Client: The target is a DUF721 domain-containing protein from Thermoflexibacter ruber, and the site is a mostly helical surface. The binder is a 79-residue minibinder with three helices.

Target: MRQSEVSSLGEAIDAYLKAYRLKDRYQEAGIVVSWTELMGAPIARYTQRIFIKNKTLFVEISSAPLKNELLMSKNQIIKILNQNAGGNLVEEVIFL

Starting binder: MSKKLKKALKKYKKVKKKIEKIMAEVPGGVEDANPEQMKELEKLAKELYELASAVMVEYAKEPADESEEEVIDAFKKNQ

Predicted structure:
Amino acid sequence: MRQSEVSSLGEAIDAYLKAYRLKDRYQEAGIVVSWTELMGAPIARYTQRIFIKNKTLFVEISSAPLKNELLMSKNQIIKILNQNAGGNLVEEVIFL
Amino acid sequence: MSKKLKKALKKYKKVKKKIEKIMAEVPGGVEDANPEQMKELEKLAKELYELASAVMVEYAKEPADESEEEVIDAFKKNQ
Repeated sequence: MRQSEVSSLGEAIDAYLKAYRLKDRYQEAGIVVSWTELMGAPIARYTQRIFIKNKTLFVEISSAPLKNELLMSKNQIIKILNQNAGGNLVEEVIFL
Repeated sequence: MSKKLKKALKKYKKVKKKIEKIMAEVPGGVEDANPEQMKELEKLAKELYELASAVMVEYAKEPADESEEEVIDAFKKNQ
């Protein structure tokens, strides 16, 4: 194995990791805005935190009654968010 | 909608379109972007995330007359 081949492999791995982090950041930005637009301003007003990690969406809702209603509709929320994203972006939702 | 929220949304959408335009020029996906495209995409993605966060913050500041119960009732009707 030549030295240039080893160096090229390291560069390819680094480029792949950068592309992955780029996709992750783009996706996270999209979910924040998508939540806001799909749920509407009133629900967004009660949303304290929202982020996605490993296809799990974490949402903090400052209203316990609203959180309970959203939790009861978890599967529908997942479906709508994925339809809007055009893929399998969210597999699980956890209300904090 | 407040002027700050409209501005943040407009800027968010503009940056998003820039990213999408660059990605459309890369047929194999972002993994095949050249170093110059990757550098620009990284800059735009960071900006996009910051703008998305700003949109969320400004949305939370929108004036609203709906009570908590009215918000819940509206959500239930839209199921």

Consultant: The structures and the effect of each change are computer predictions, with no laboratory measurement behind them. Each variant is compared with the parent, the best design up to that point.

Client: What does K16Y+L48F do, in the binder's first and second helices?

Consultant: Computed binding drops sharply, so the parent stays. Binder K16 and L48 both rest against target Y26, and L48 also meets target A29. Two new rings might crowd that spot, but the variant cannot be placed reliably on the target, and neither change can be blamed alone.

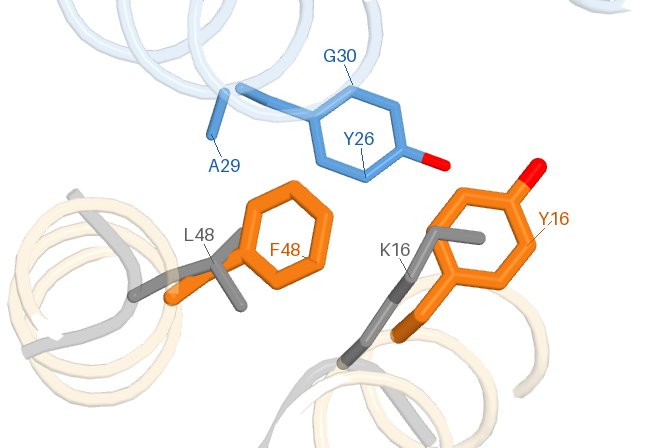
K16Y+L48F beside target Y26, A29 and G30, with old side chains gray, new ones orange and target residues blue. Only one of the repeated predictions is pictured each time, with dashes for its possible hydrogen bonds; the text counts only contacts that most of the models share.

Client: And Y59M, in the second helix?

Consultant: It is predicted to bind better and becomes the parent. Methionine keeps the tyrosine's contacts with target T36, A41 and A44 and adds target G40. A flexible chain probably settles among these small residues more easily than a rigid ring.

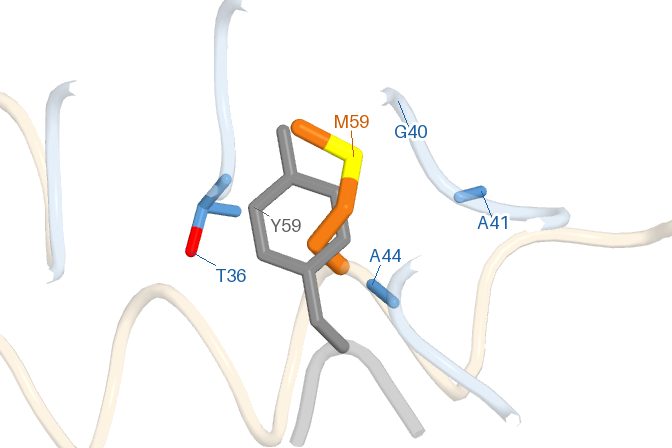
Y59M with target T36, G40, A41 and A44.

Client: What about A64V+I72V, in the second loop and third helix?

Consultant: Computed binding goes up, and both changes carry forward. Where binder A64 meets only target R45, valine also reaches target A41 and P42, and its backbone hydrogen-bonds to R45. Binder V72 keeps the isoleucine's partners, target P65, L66 and E69. The loop's contacts grow, but neither change is tested alone, so the credit stays with the pair.

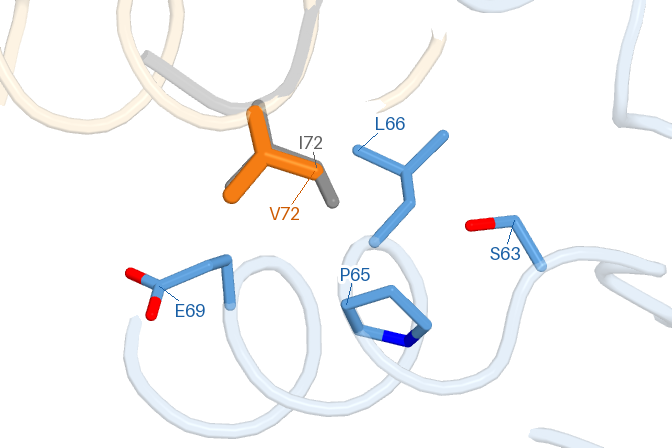
I72V with target S63, P65, L66 and E69.

Client: How does E68M fare, in the third helix?

Consultant: It is predicted to bind worse and is dropped. Methionine still lies against target Y46 and S63, but loses target P65 and the glutamate's hydrogen bond to S63. That suggests a good hydrogen-bond acceptor is useful here.

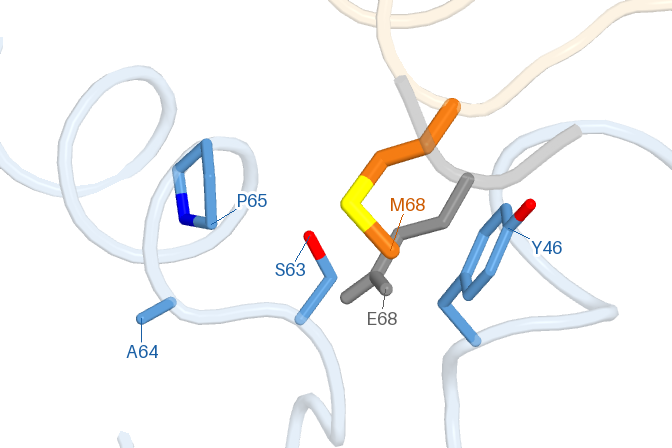
E68M near target Y46, S63, A64 and P65.

Client: And Q79L, at the binder's C-terminus?

Consultant: Computed binding holds about level, so the parent stays. A hydrogen bond to target S73 gives way to packing against target Q76 and I77, perhaps an even trade.

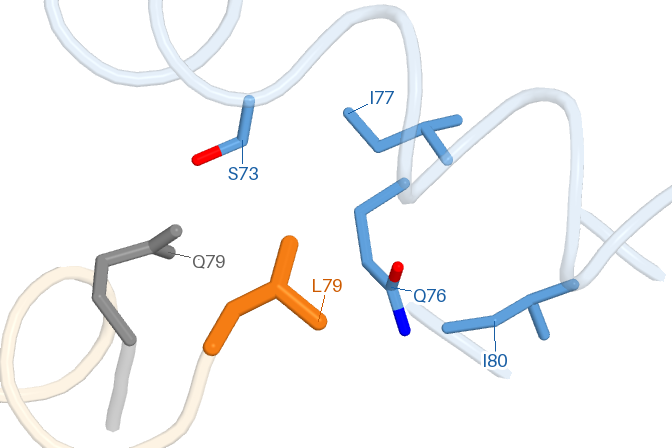
Q79L with target S73, Q76, I77 and I80.

Client: What happens with E31A+K76E, in the first loop and third helix?

Consultant: Predicted binding hardly moves, and neither is kept. Binder A31 loses the salt bridge to target K23 and only grazes target A19, while binder E76 puts a negative charge beside target E69. Both look unfavorable. A new hydrogen bond from binder Y49 to target E28 may compensate, or these charges may matter little.

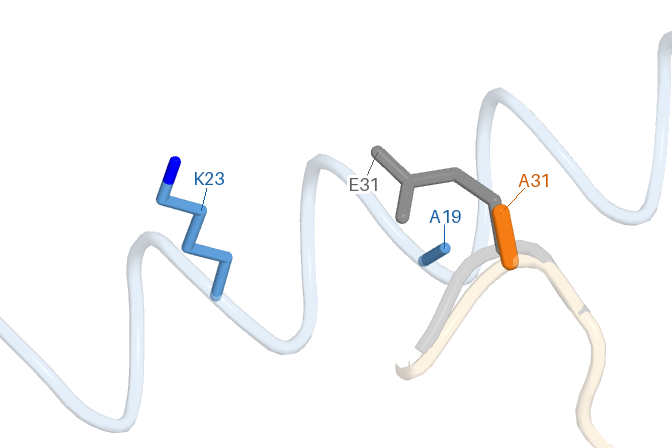
E31A beside target A19 and K23.

Client: What about L9K, in the first helix?

Consultant: The variant is predicted to bind about as well as the parent, which stays. Leucine only brushes target V33 and E37, and lysine finds no lasting partner, so there is probably little to lose.

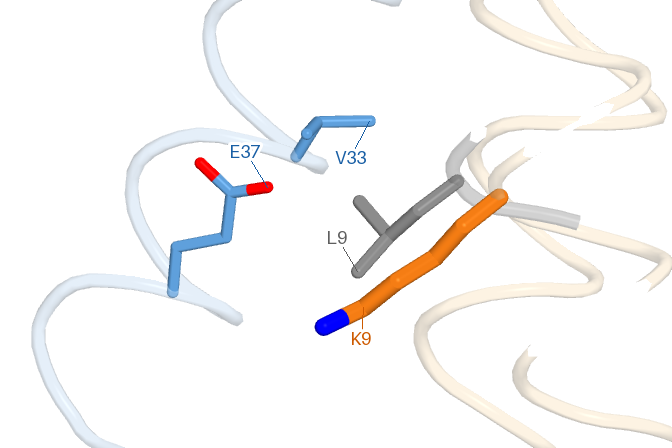
L9K near target V33 and E37.

Client: And A52D, in the second helix?

Consultant: Computed binding falls steeply, and alanine stays. Its methyl group sits against target A29 and V32. Aspartate instead meets target G30 and V32 and hydrogen-bonds to the target backbone at I31, V32 and V33. Meanwhile binder L48, V55 and M59 lose target Y26, T36 and G40, respectively. Burying a charge and disturbing the neighbors probably cost more than the new bonds return.

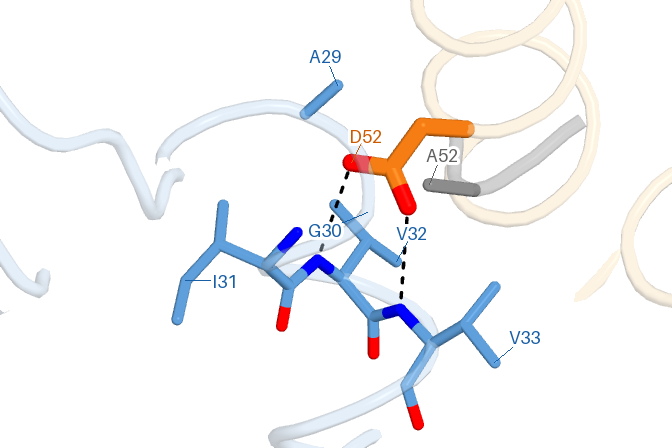
A52D with the target stretch from A29 to V33.

Client: How about M38D, earlier in that helix?

Consultant: Predicted binding is essentially unchanged, and the change is set aside. Methionine touches target A19, whereas aspartate makes no stable contact, so that packing appears dispensable.

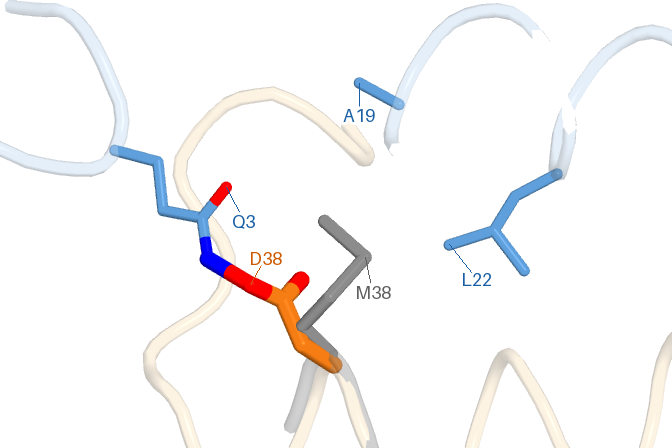
M38D near target Q3, A19 and L22.

Client: What does E66W do, in the second loop?

Consultant: It leaves computed binding about where it is, and the parent stands. Tryptophan leans on target P42, but the backbone hydrogen bond from binder E66 to target R45 disappears. Gain and loss may cancel.

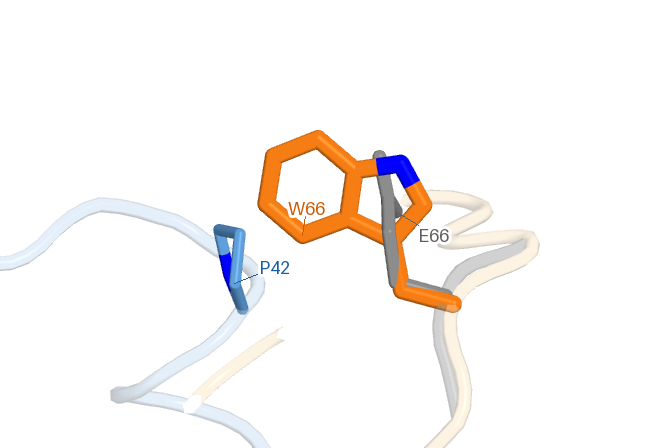
E66W beside target P42.

Client: And K46H+E66I, in the second helix and that same loop?

Consultant: There is no clear shift in predicted binding, so neither carries forward. Binder position 46 only skims target R25 with either side chain. Binder I66 makes slight contact with target R45 and lacks the backbone hydrogen bond, which suggests that bond is not essential.

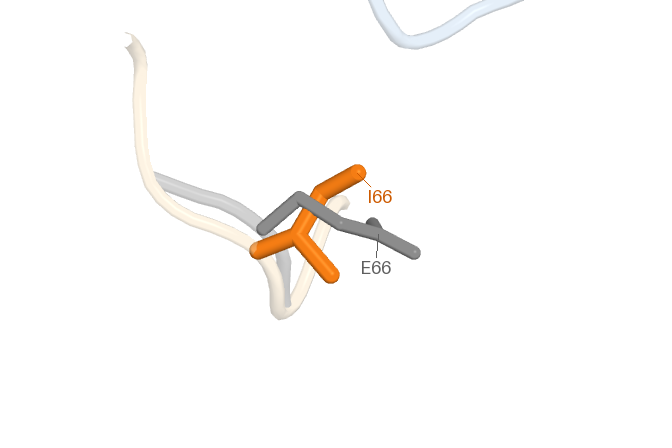
E66I, with no target residue near enough to be drawn.

Client: What about K76Q, in the third helix?

Consultant: Computed binding stays level, and lysine remains. Glutamine lies against target E69 as lysine does and adds a hydrogen bond to it. Competition from water may limit that bond's worth.

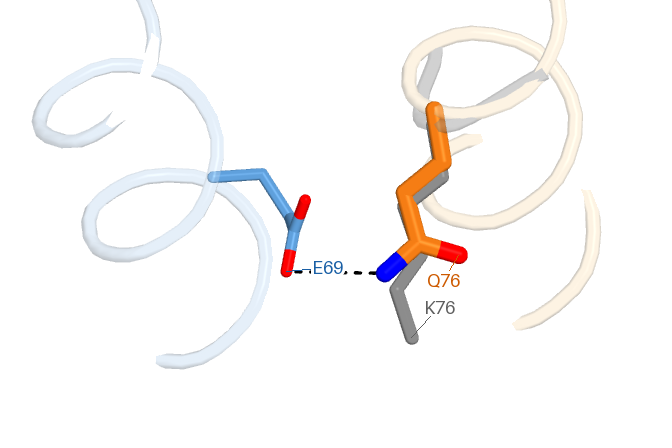
K76Q beside target E69.

Client: How does A52Q fare, in the second helix?

Consultant: It is predicted to bind far worse and is discarded. Glutamine keeps target A29 and V32 and reaches target V33, but binder Y49 loses target E28 and binder M59 loses target G40. Since a neutral side chain also does badly here, size is a likely problem for both glutamine and aspartate.

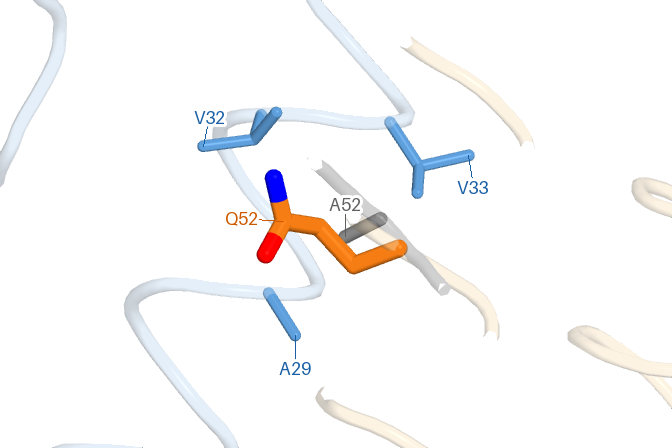
A52Q with target A29, V32 and V33.

Client: And M56L, one turn further along?

Consultant: Computed binding rises, making this variant the parent. Methionine contacts target V32, T47 and I50. Leucine keeps T47 and exchanges the others for target T36 and A44, the patch that binder M59 also covers. Its shorter, branched side chain may fit more snugly there.

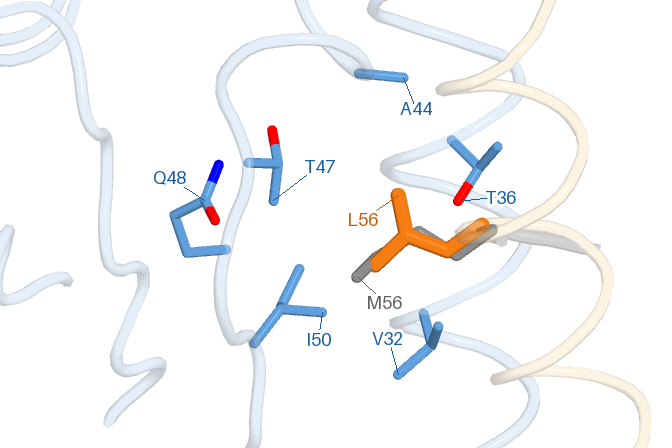
M56L among target V32, T36, A44, T47 and I50.

Client: What does M59Y do, restoring the starting residue in that helix?

Consultant: Predicted binding goes down, so methionine stays. Tyrosine touches target T36, G40 and A41 but loses target A44. Binder L56 and A60 also lose A44, and L56 loses target T36. Methionine is thus favored with either residue at binder position 56, plausibly because the ring fits this patch awkwardly.

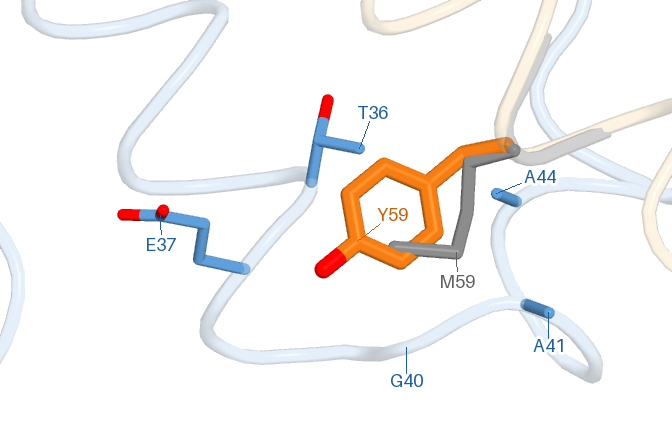
M59Y with target T36, E37, G40, A41 and A44.

Client: What about F75I, in the third helix?

Consultant: The variant roughly matches the parent in computed binding and is not adopted. Isoleucine retains target I43, E69 and L70 while losing target S73, so an aromatic ring seems unnecessary here.

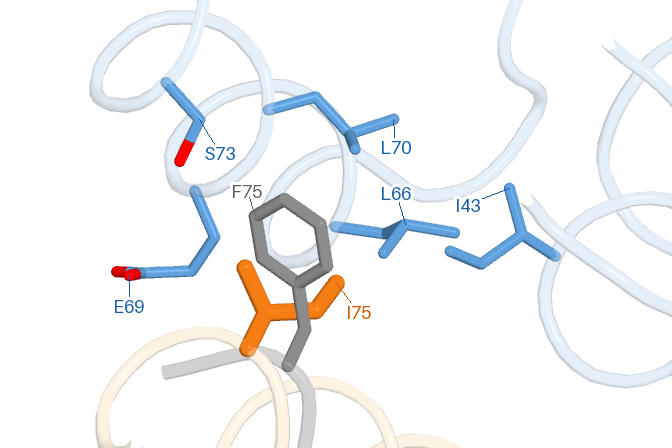
F75I near target I43, L66, E69, L70 and S73.

Client: And F75V+K76R, side by side in that helix?

Consultant: Predicted binding is again much the same, and the parent stays. Binder V75 keeps target E69 and L70 but loses target I43 and S73, while binder R76 adds a salt bridge to E69. The bridge might offset the lost packing, though the effects cannot be separated.

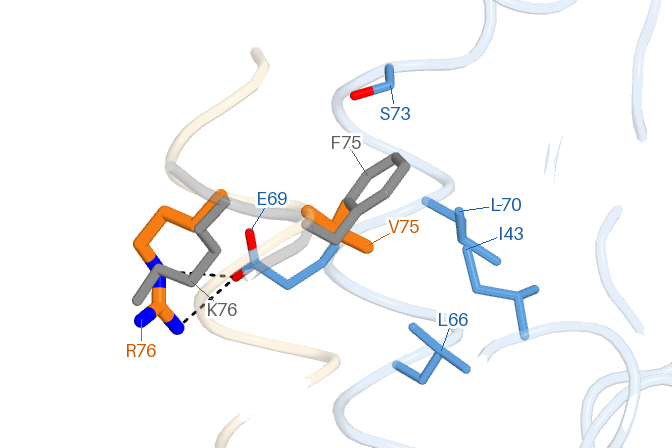
F75V+K76R with target I43, L66, E69, L70 and S73.

Client: Which design comes out best overall?

Consultant: The one carrying M56L+Y59M+A64V+I72V. It is predicted to bind far better than the starting binder, and its interface is modelled with confidence.

Final binder: MSKKLKKALKKYKKVKKKIEKIMAEVPGGVEDANPEQMKELEKLAKELYELASAVLVEMAKEPVDESEEEVVDAFKKNQ

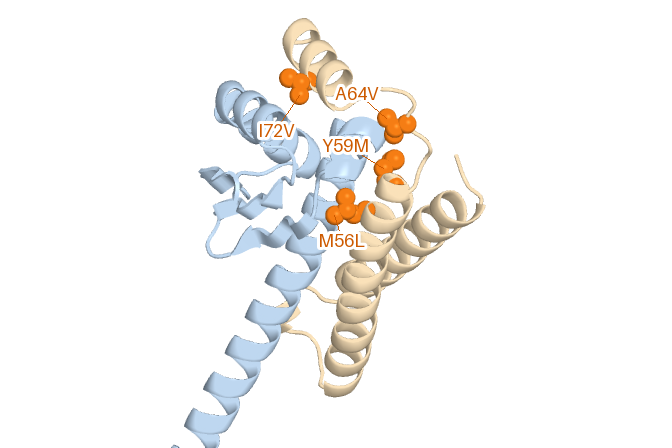
The whole final complex, with the target pale blue, the binder pale orange and the side chains of M56L+Y59M+A64V+I72V as orange spheres.

Client: So what does this target want from a binder?

Consultant: The predictions favor a close, nonpolar fit along the binder's second helix. That means a tiny side chain at position 52 against target A29 and V32, leucine at 56 against target T36, A44 and T47, and flexible methionine at 59 over target T36, G40, A41 and A44. They also favor valines at binder positions 64 and 72, supported only as a pair, and a hydrogen-bond acceptor such as glutamate at 68, facing target S63.

The changes tried at binder positions 9, 31, 38, 46, 66, 75, 76 and 79 make little computed difference, even when they add a hydrogen bond or salt bridge. In the binder, the predictions argue against larger polar side chains at 52, tyrosine at 59, methionine at 68, and aromatic rings placed together at 16 and 48 beside target Y26.